# Side-chain swaps in a nanobody against a Sel1 repeat protein

The target is a Sel1 repeat family protein from Sedimenticola.

Target sequence: MKPNRKLFLAAALAALISTPLHADLEAGLEAYAKGDHAEAYRQYKQAAEAGDVDAFGKLAGMYLYGVGTEKDYSKSYIWFGMAQHGGDKYAEKFKLAASSAMTLDKVKKAEEILAGYIKRLEE

Starting nanobody, numbered sequentially along the chain: EVQLVESGGGLVQAGGFLRLSCELRGSISSLGYMAWFRQAPGKEREFVAGMNSAGNSVEFVKGRFTISRDNAKSTVYLQMSSLKPEDTAIYFCARTLFDLPYPLPEDFAYWGRGTQVTVSS

This is the structural model for those sequences.
Amino acid sequence: MKPNRKLFLAAALAALISTPLHADLEAGLEAYAKGDHAEAYRQYKQAAEAGDVDAFGKLAGMYLYGVGTEKDYSKSYIWFGMAQHGGDKYAEKFKLAASSAMTLDKVKKAEEILAGYIKRLEE
Amino acid sequence: EVQLVESGGGLVQAGGFLRLSCELRGSISSLGYMAWFRQAPGKEREFVAGMNSAGNSVEFVKGRFTISRDNAKSTVYLQMSSLKPEDTAIYFCARTLFDLPYPLPEDFAYWGRGTQVTVSS
Repeated sequence: MKPNRKLFLAAALAALISTPLHADLEAGLEAYAKGDHAEAYRQYKQAAEAGDVDAFGKLAGMYLYGVGTEKDYSKSYIWFGMAQHGGDKYAEKFKLAASSAMTLDKVKKAEEILAGYIKRLEE
Repeated sequence: EVQLVESGGGLVQAGGFLRLSCELRGSISSLGYMAWFRQAPGKEREFVAGMNSAGNSVEFVKGRFTISRDNAKSTVYLQMSSLKPEDTAIYFCARTLFDLPYPLPEDFAYWGRGTQVTVSS
């Protein structure tokens, strides 16, 4: 049975009306739940680069575990740092967890990159 | 209906060890993102360790606590060693509704009742 056209149009209209700043984040969450980790990574990355604070920790987690992308503790550190700056008090311990797998030199470089990102956001 | 059942808590002397178990009951579905939290009296509940559905893990009590799982038993474990009095708390097992790369405390839909761990000096 085909879906009800009036109900379908109402749902589509509601989605258009409620297409908030978080559309890419929600697409990433749905893709992740379906096991499409590559798509989840793309959506979380797009959301994070667009400044969606709620995507920062999700993207950092993808790098921490190497899910949907190659594991990258430096990028994980940077994006957890962005989440922490954005008010996610939970992110600090995950940032430190990523750093425990990094050399001191890599942590120093990641901190410089993070500081640069934060400076650009504050401008 | 999903239920999380913790066991393995108790009284132990400082320097000792415990293994906590958390069995997922009421479905055959995957374990999802599973985590251990703890709460000391008058303190906020805090994340201790977590593991995604693929078995990737993070542990905040560095070098002393290890999370692991047994999919055949639908059970997640917290191996606790070199226990200290400051580890005294109620330990809770929790699971998100869906697997997530970075669950916040509010993303955990299912919580066990908790198991008491008491470490005497």

Every structure and outcome here comes from computer prediction, and no binding has been measured.

## CDR3 on either side of its tip

What happens when F98K puts a lysine into the binder's CDR3 loop? Predicted binding is weaker than for the starting design, which remains the current lead. F98 has no steady contact with the target, and the mutant cannot be placed with confidence, so the contacts offer no explanation.

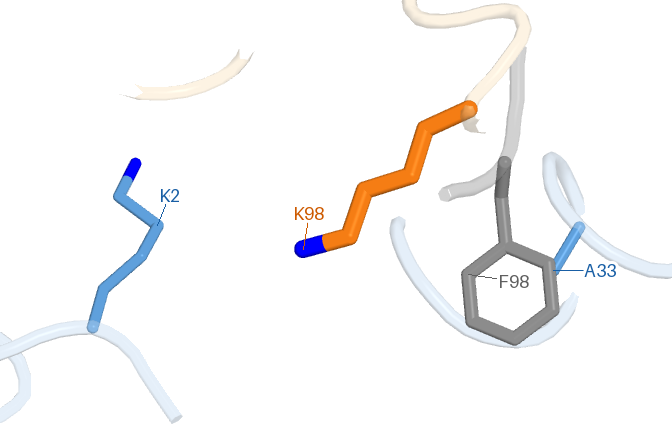
F98K near target K2 and A33, with the old side chain in gray, the new one in orange and target residues in blue. The close-ups each come from a single predicted structure, whose polar contacts are dashed; the discussion ignores those that don't recur across predictions.

How does a lysine fare further along the loop, as L104K? This swap is expected to enhance affinity, and the mutant becomes the current lead. Both leucine and lysine rest against target Y90, while binder Y102 loses its packing and backbone hydrogen bond with target K58. A positive charge may suit the nearby acidic D88 of the target, although no direct bond appears in this model.

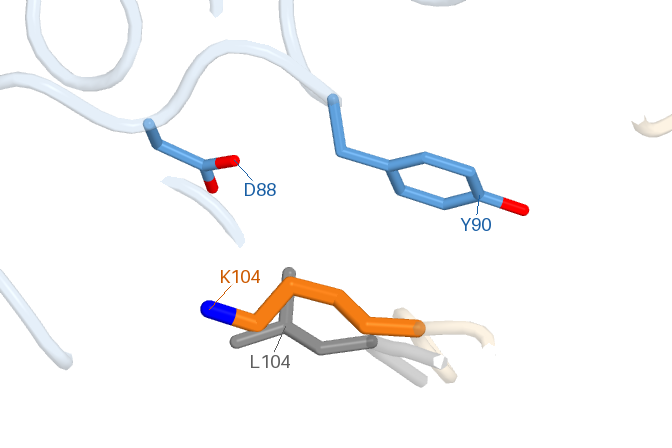
L104K beside target D88 and Y90.

What does F98Y, which adds a hydroxyl to the ring, do to the current lead? Predicted binding is improved, and Y98 is carried forward with K104. Neither ring touches the target consistently. Since tyrosine helps where lysine hurt, an aromatic residue may support the loop's shape, but that is an inference.

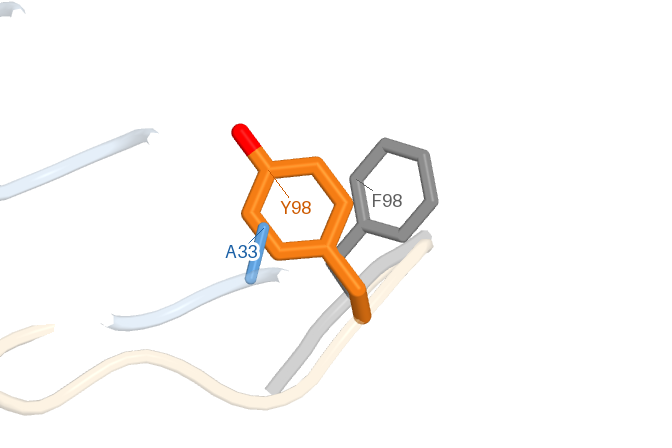
F98Y near target A33.

## CDR1 and target Y65

Can an acid stand in for the binder's CDR1 tyrosine, as in Y33E? The mutant is predicted to bind far worse and is set aside. Y33 lies against target Y65 and hydrogen bonds to it, whereas E33 holds no lasting contact. Packing is also lost between binder F47 and target Y90, and between binder Y102 and target A91. Glutamate can accept hydrogen bonds, but it probably cannot replace the broad surface of a ring.

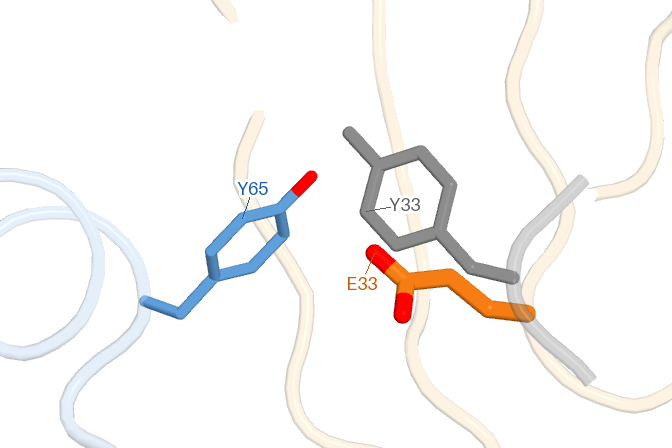
Y33E beside target Y65.

## The margins of CDR2 and CDR3

What follows when S57E in CDR2 is paired with L100Y in CDR3? Predicted binding is greatly reduced, so the current lead stays. Beforehand, binder S57 only grazes target Y65, and binder L100 only grazes target Y32. Afterward there is no reliable model of the complex, and this mutant alone cannot show which swap is responsible.

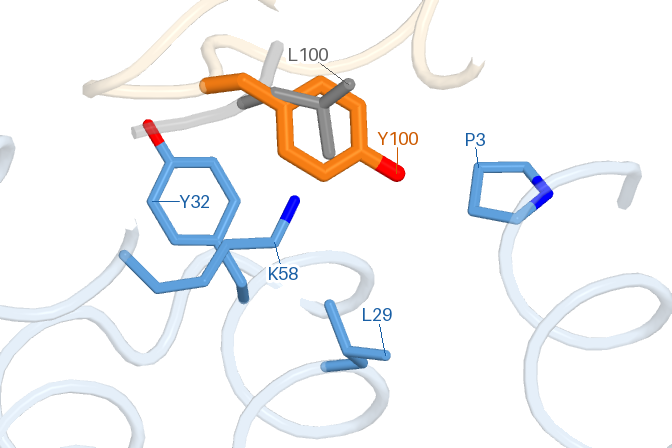
L100Y with target P3, L29, Y32 and K58.

Does L97R, near the start of CDR3, make a difference? Predicted binding is stronger, and R97 joins the current lead. Neither leucine nor arginine makes a steady contact with the target, so the contacts leave this gain unexplained.

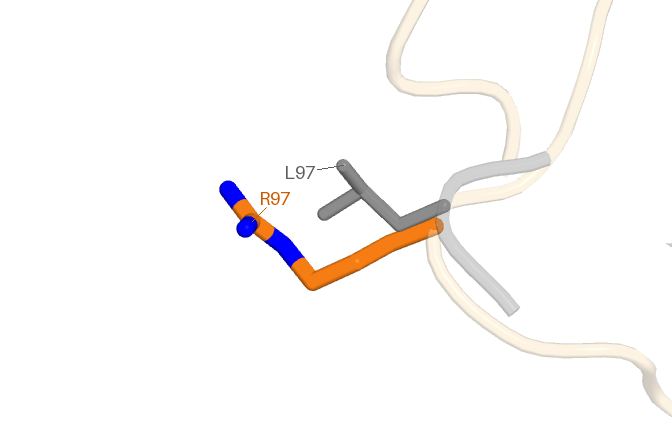
L97R, with no target residue close enough to be drawn.

How does L100Y behave on its own? It is expected to reduce affinity and is not kept. Leucine brushes target Y32, and tyrosine brushes target L29 and Y32 without settling against either. The larger ring seems to add bulk without useful packing. The earlier pair fared worse still, which hints that S57E carried its own cost, though the lead has changed in between.

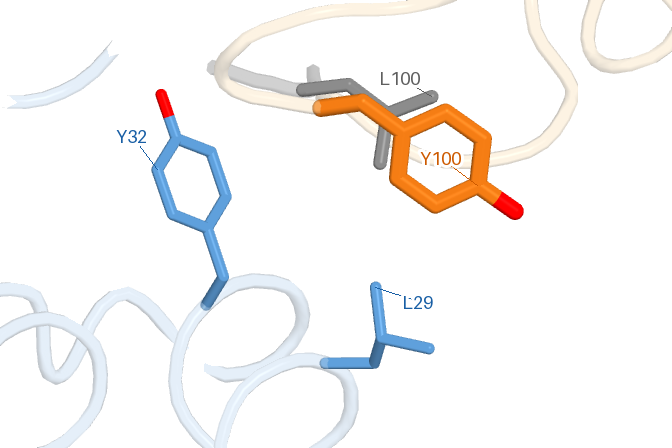
L100Y near target L29 and Y32.

## The CDR3 tip and the neighboring loops

What comes of combining Y33T with P101L? The mutant is predicted to bind much worse, and both swaps are dropped. Binder T33 loses the hydrogen bond and packing that tyrosine makes with target Y65. Binder L101 keeps proline's contacts with target Y32 and M62 but trades K58 for V67. The loss at position 33 echoes Y33E and is a plausible cause, yet the two swaps cannot be separated here.

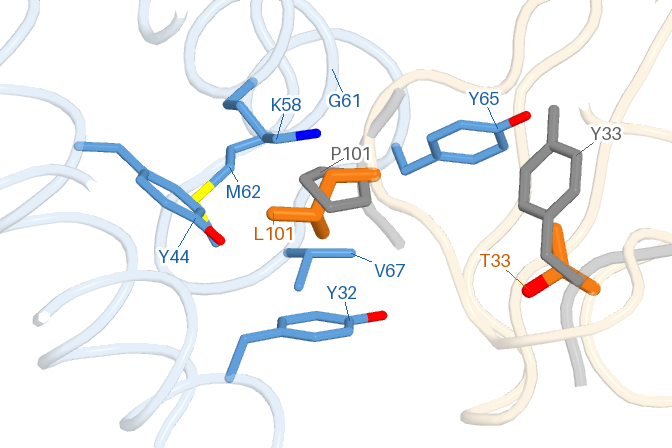
Y33T and P101L among target Y32, K58, M62, Y65 and V67.

What if Y102F removes the hydroxyl from the binder's Y102? Predicted binding is reduced, and tyrosine stays. Its ring sits against target G57, F80, D88 and F94, and it hydrogen bonds to D88 and the backbone of A91. Phenylalanine keeps that packing and adds target Y90 and A91, while binder K62 gains a contact with target S100. Both hydrogen bonds vanish, however, and the extra packing apparently does not repay them.

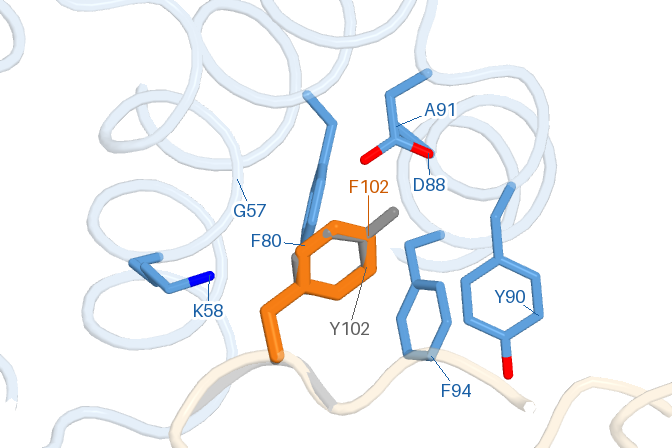
Y102F surrounded by target G57, F80, D88, Y90, A91 and F94.

## CDR2 and the patch at target D88 and Y90

How do S57M and K104Y fare together? Predicted binding is far weaker, so neither is adopted. In the current lead, binder K104 now forms a salt bridge with target D88 as well as leaning on Y90, while binder S57 just reaches target Y65. The mutant has no trustworthy placement. Tyrosine cannot form that salt bridge, which may matter, but the methionine could also contribute.

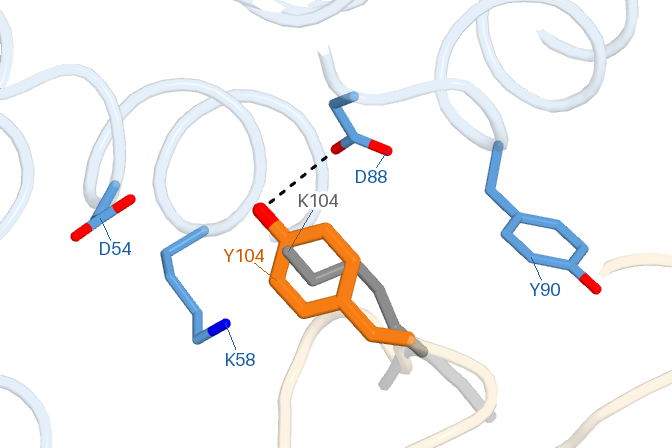
K104Y with target D54, K58, D88 and Y90.

And what of A54G together with K104H? This pair is expected to enhance affinity, and both swaps enter the current lead. Binder position 54 has no steady target contact before or after. H104 replaces lysine's salt bridge to target D88 with a hydrogen bond, and it fits against both D88 and Y90. A compact polar ring plausibly suits an acid next to an aromatic residue, although glycine's effect on the CDR2 backbone could also account for the gain.

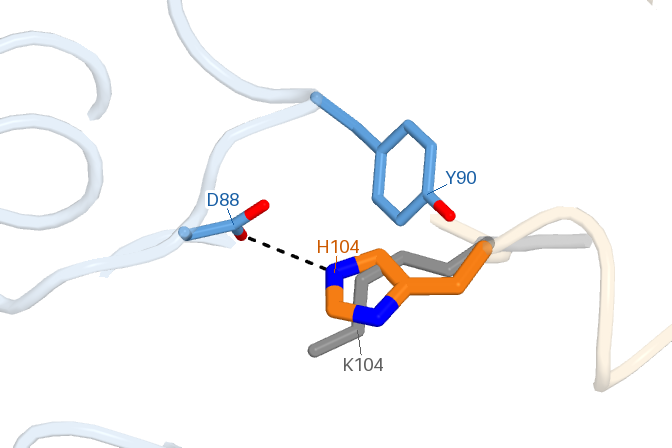
K104H beside target D88 and Y90.

## CDR3 against the target's helices

What is the effect of P101K, a long charged side chain in place of a small ring? Predicted binding is sharply reduced, and the current lead keeps its proline. P101 nestles among target Y32, Y44, K58 and M62, while the mutant yields no dependable bound structure. Lysine may be too long for this site, and its charge would lie near that of target K58.

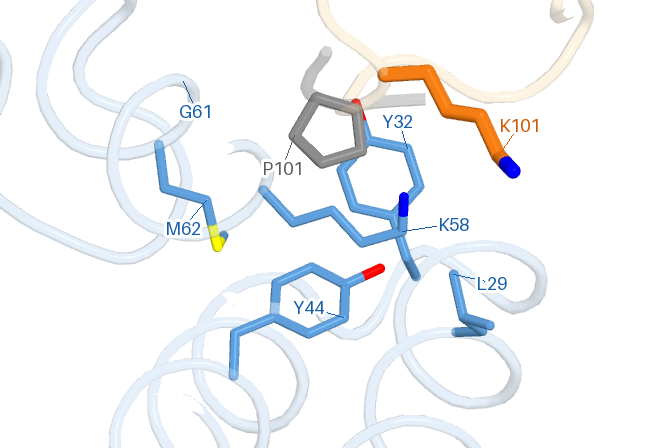
P101K among target Y32, Y44, K58 and M62.

What does D99Y do to the binder? It is predicted to bind far worse, so D99 is retained. The aspartate lies against target Y32, and with tyrosine the binder's position becomes uncertain. Two rings might be expected to stack, but the larger residue may crowd the site, or the loop may depend on aspartate for its shape.

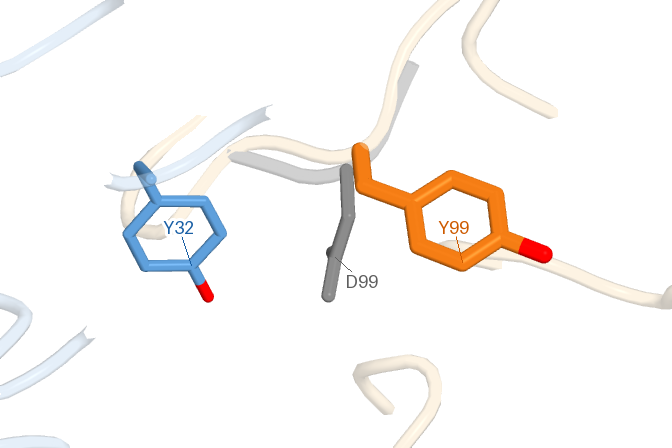
D99Y beside target Y32.

How does a small polar residue fare, with P101S? Predicted binding is essentially unchanged, and the current lead stays as it is. Serine keeps the contacts with target Y32 and M62, gives up Y44, adds G61, and hydrogen bonds to the backbone of K58 instead of packing against that residue. Elsewhere, binder Y102 gains packing with target K58, and binder F47 loses a backbone hydrogen bond to target K93. These exchanges seem to cancel, suggesting that small size matters more here than proline's rigidity.

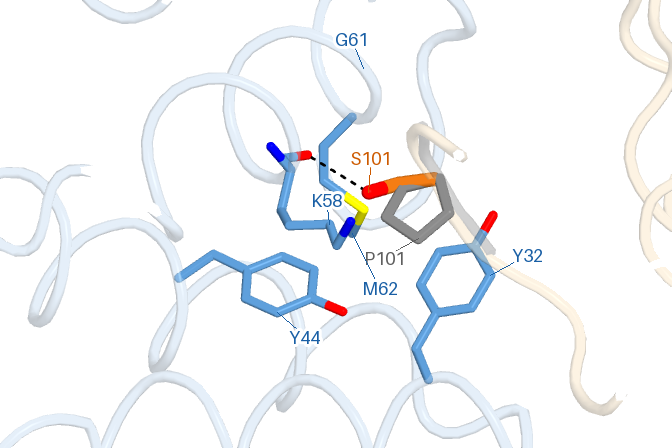
P101S among target Y32, Y44, K58, G61 and M62.

What happens when Y102D replaces the binder's ring with a short acid? The swap is expected to reduce affinity greatly and is discarded. Aspartate still touches target G57 and F80, and it gains packing, a salt bridge and a backbone hydrogen bond with target K58. But it loses target F94 and the hydrogen bonds to D88 and A91, and it brings a negative charge close to D88. Binder P101 also trades target Y44 for G61, and binder F47 loses its backbone bond to target K93. Repulsion and the missing tyrosine contacts probably outweigh the new salt bridge.

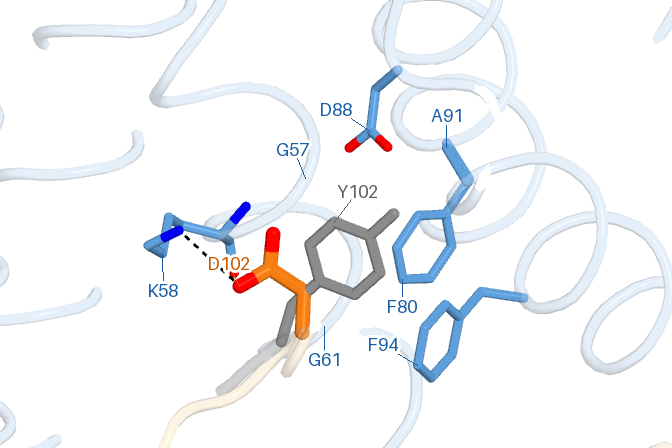
Y102D with target G57, K58, F80, D88, A91 and F94.

## The whole interface

The best design carries A54G, L97R, F98Y and L104H. It is predicted to bind far better than the starting nanobody, and its interface is modelled with confidence.

Final sequence: EVQLVESGGGLVQAGGFLRLSCELRGSISSLGYMAWFRQAPGKEREFVAGMNSGGNSVEFVKGRFTISRDNAKSTVYLQMSSLKPEDTAIYFCARTRYDLPYPHPEDFAYWGRGTQVTVSS

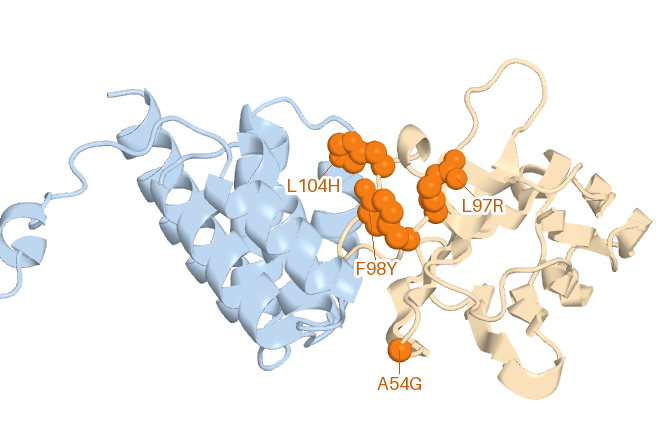
The final complex, with the target in pale blue, the binder in pale orange and side chains that differ from the start as orange spheres.

The predictions favor a binder anchored by two tyrosines. Y33 offers a ring and a hydrogen bond to target Y65, while Y102 packs among target G57, F80 and F94 and bonds to D88 and A91. Binder position 101 suits a small residue, proline or serine, against target Y32 and M62. At position 104, the favored side chains can both lie on target Y90 and engage D88: lysine, or histidine, which was tried only alongside G54.

Around this core are contacts that no swap tested. Binder N56 and V58 meet target Y65, binder P105 meets target Y90, and framework residues E46, F47 and F60 cover the target helix bearing K93 and F94. The predictions also favor binder R97 and Y98, though neither has a steady target contact.

They disfavor glutamate at binder position 33, lysine at 98 or 101, tyrosine at 99 or 100, and the loss of the hydroxyl at 102, above all when an acid takes the tyrosine's place beside target D88.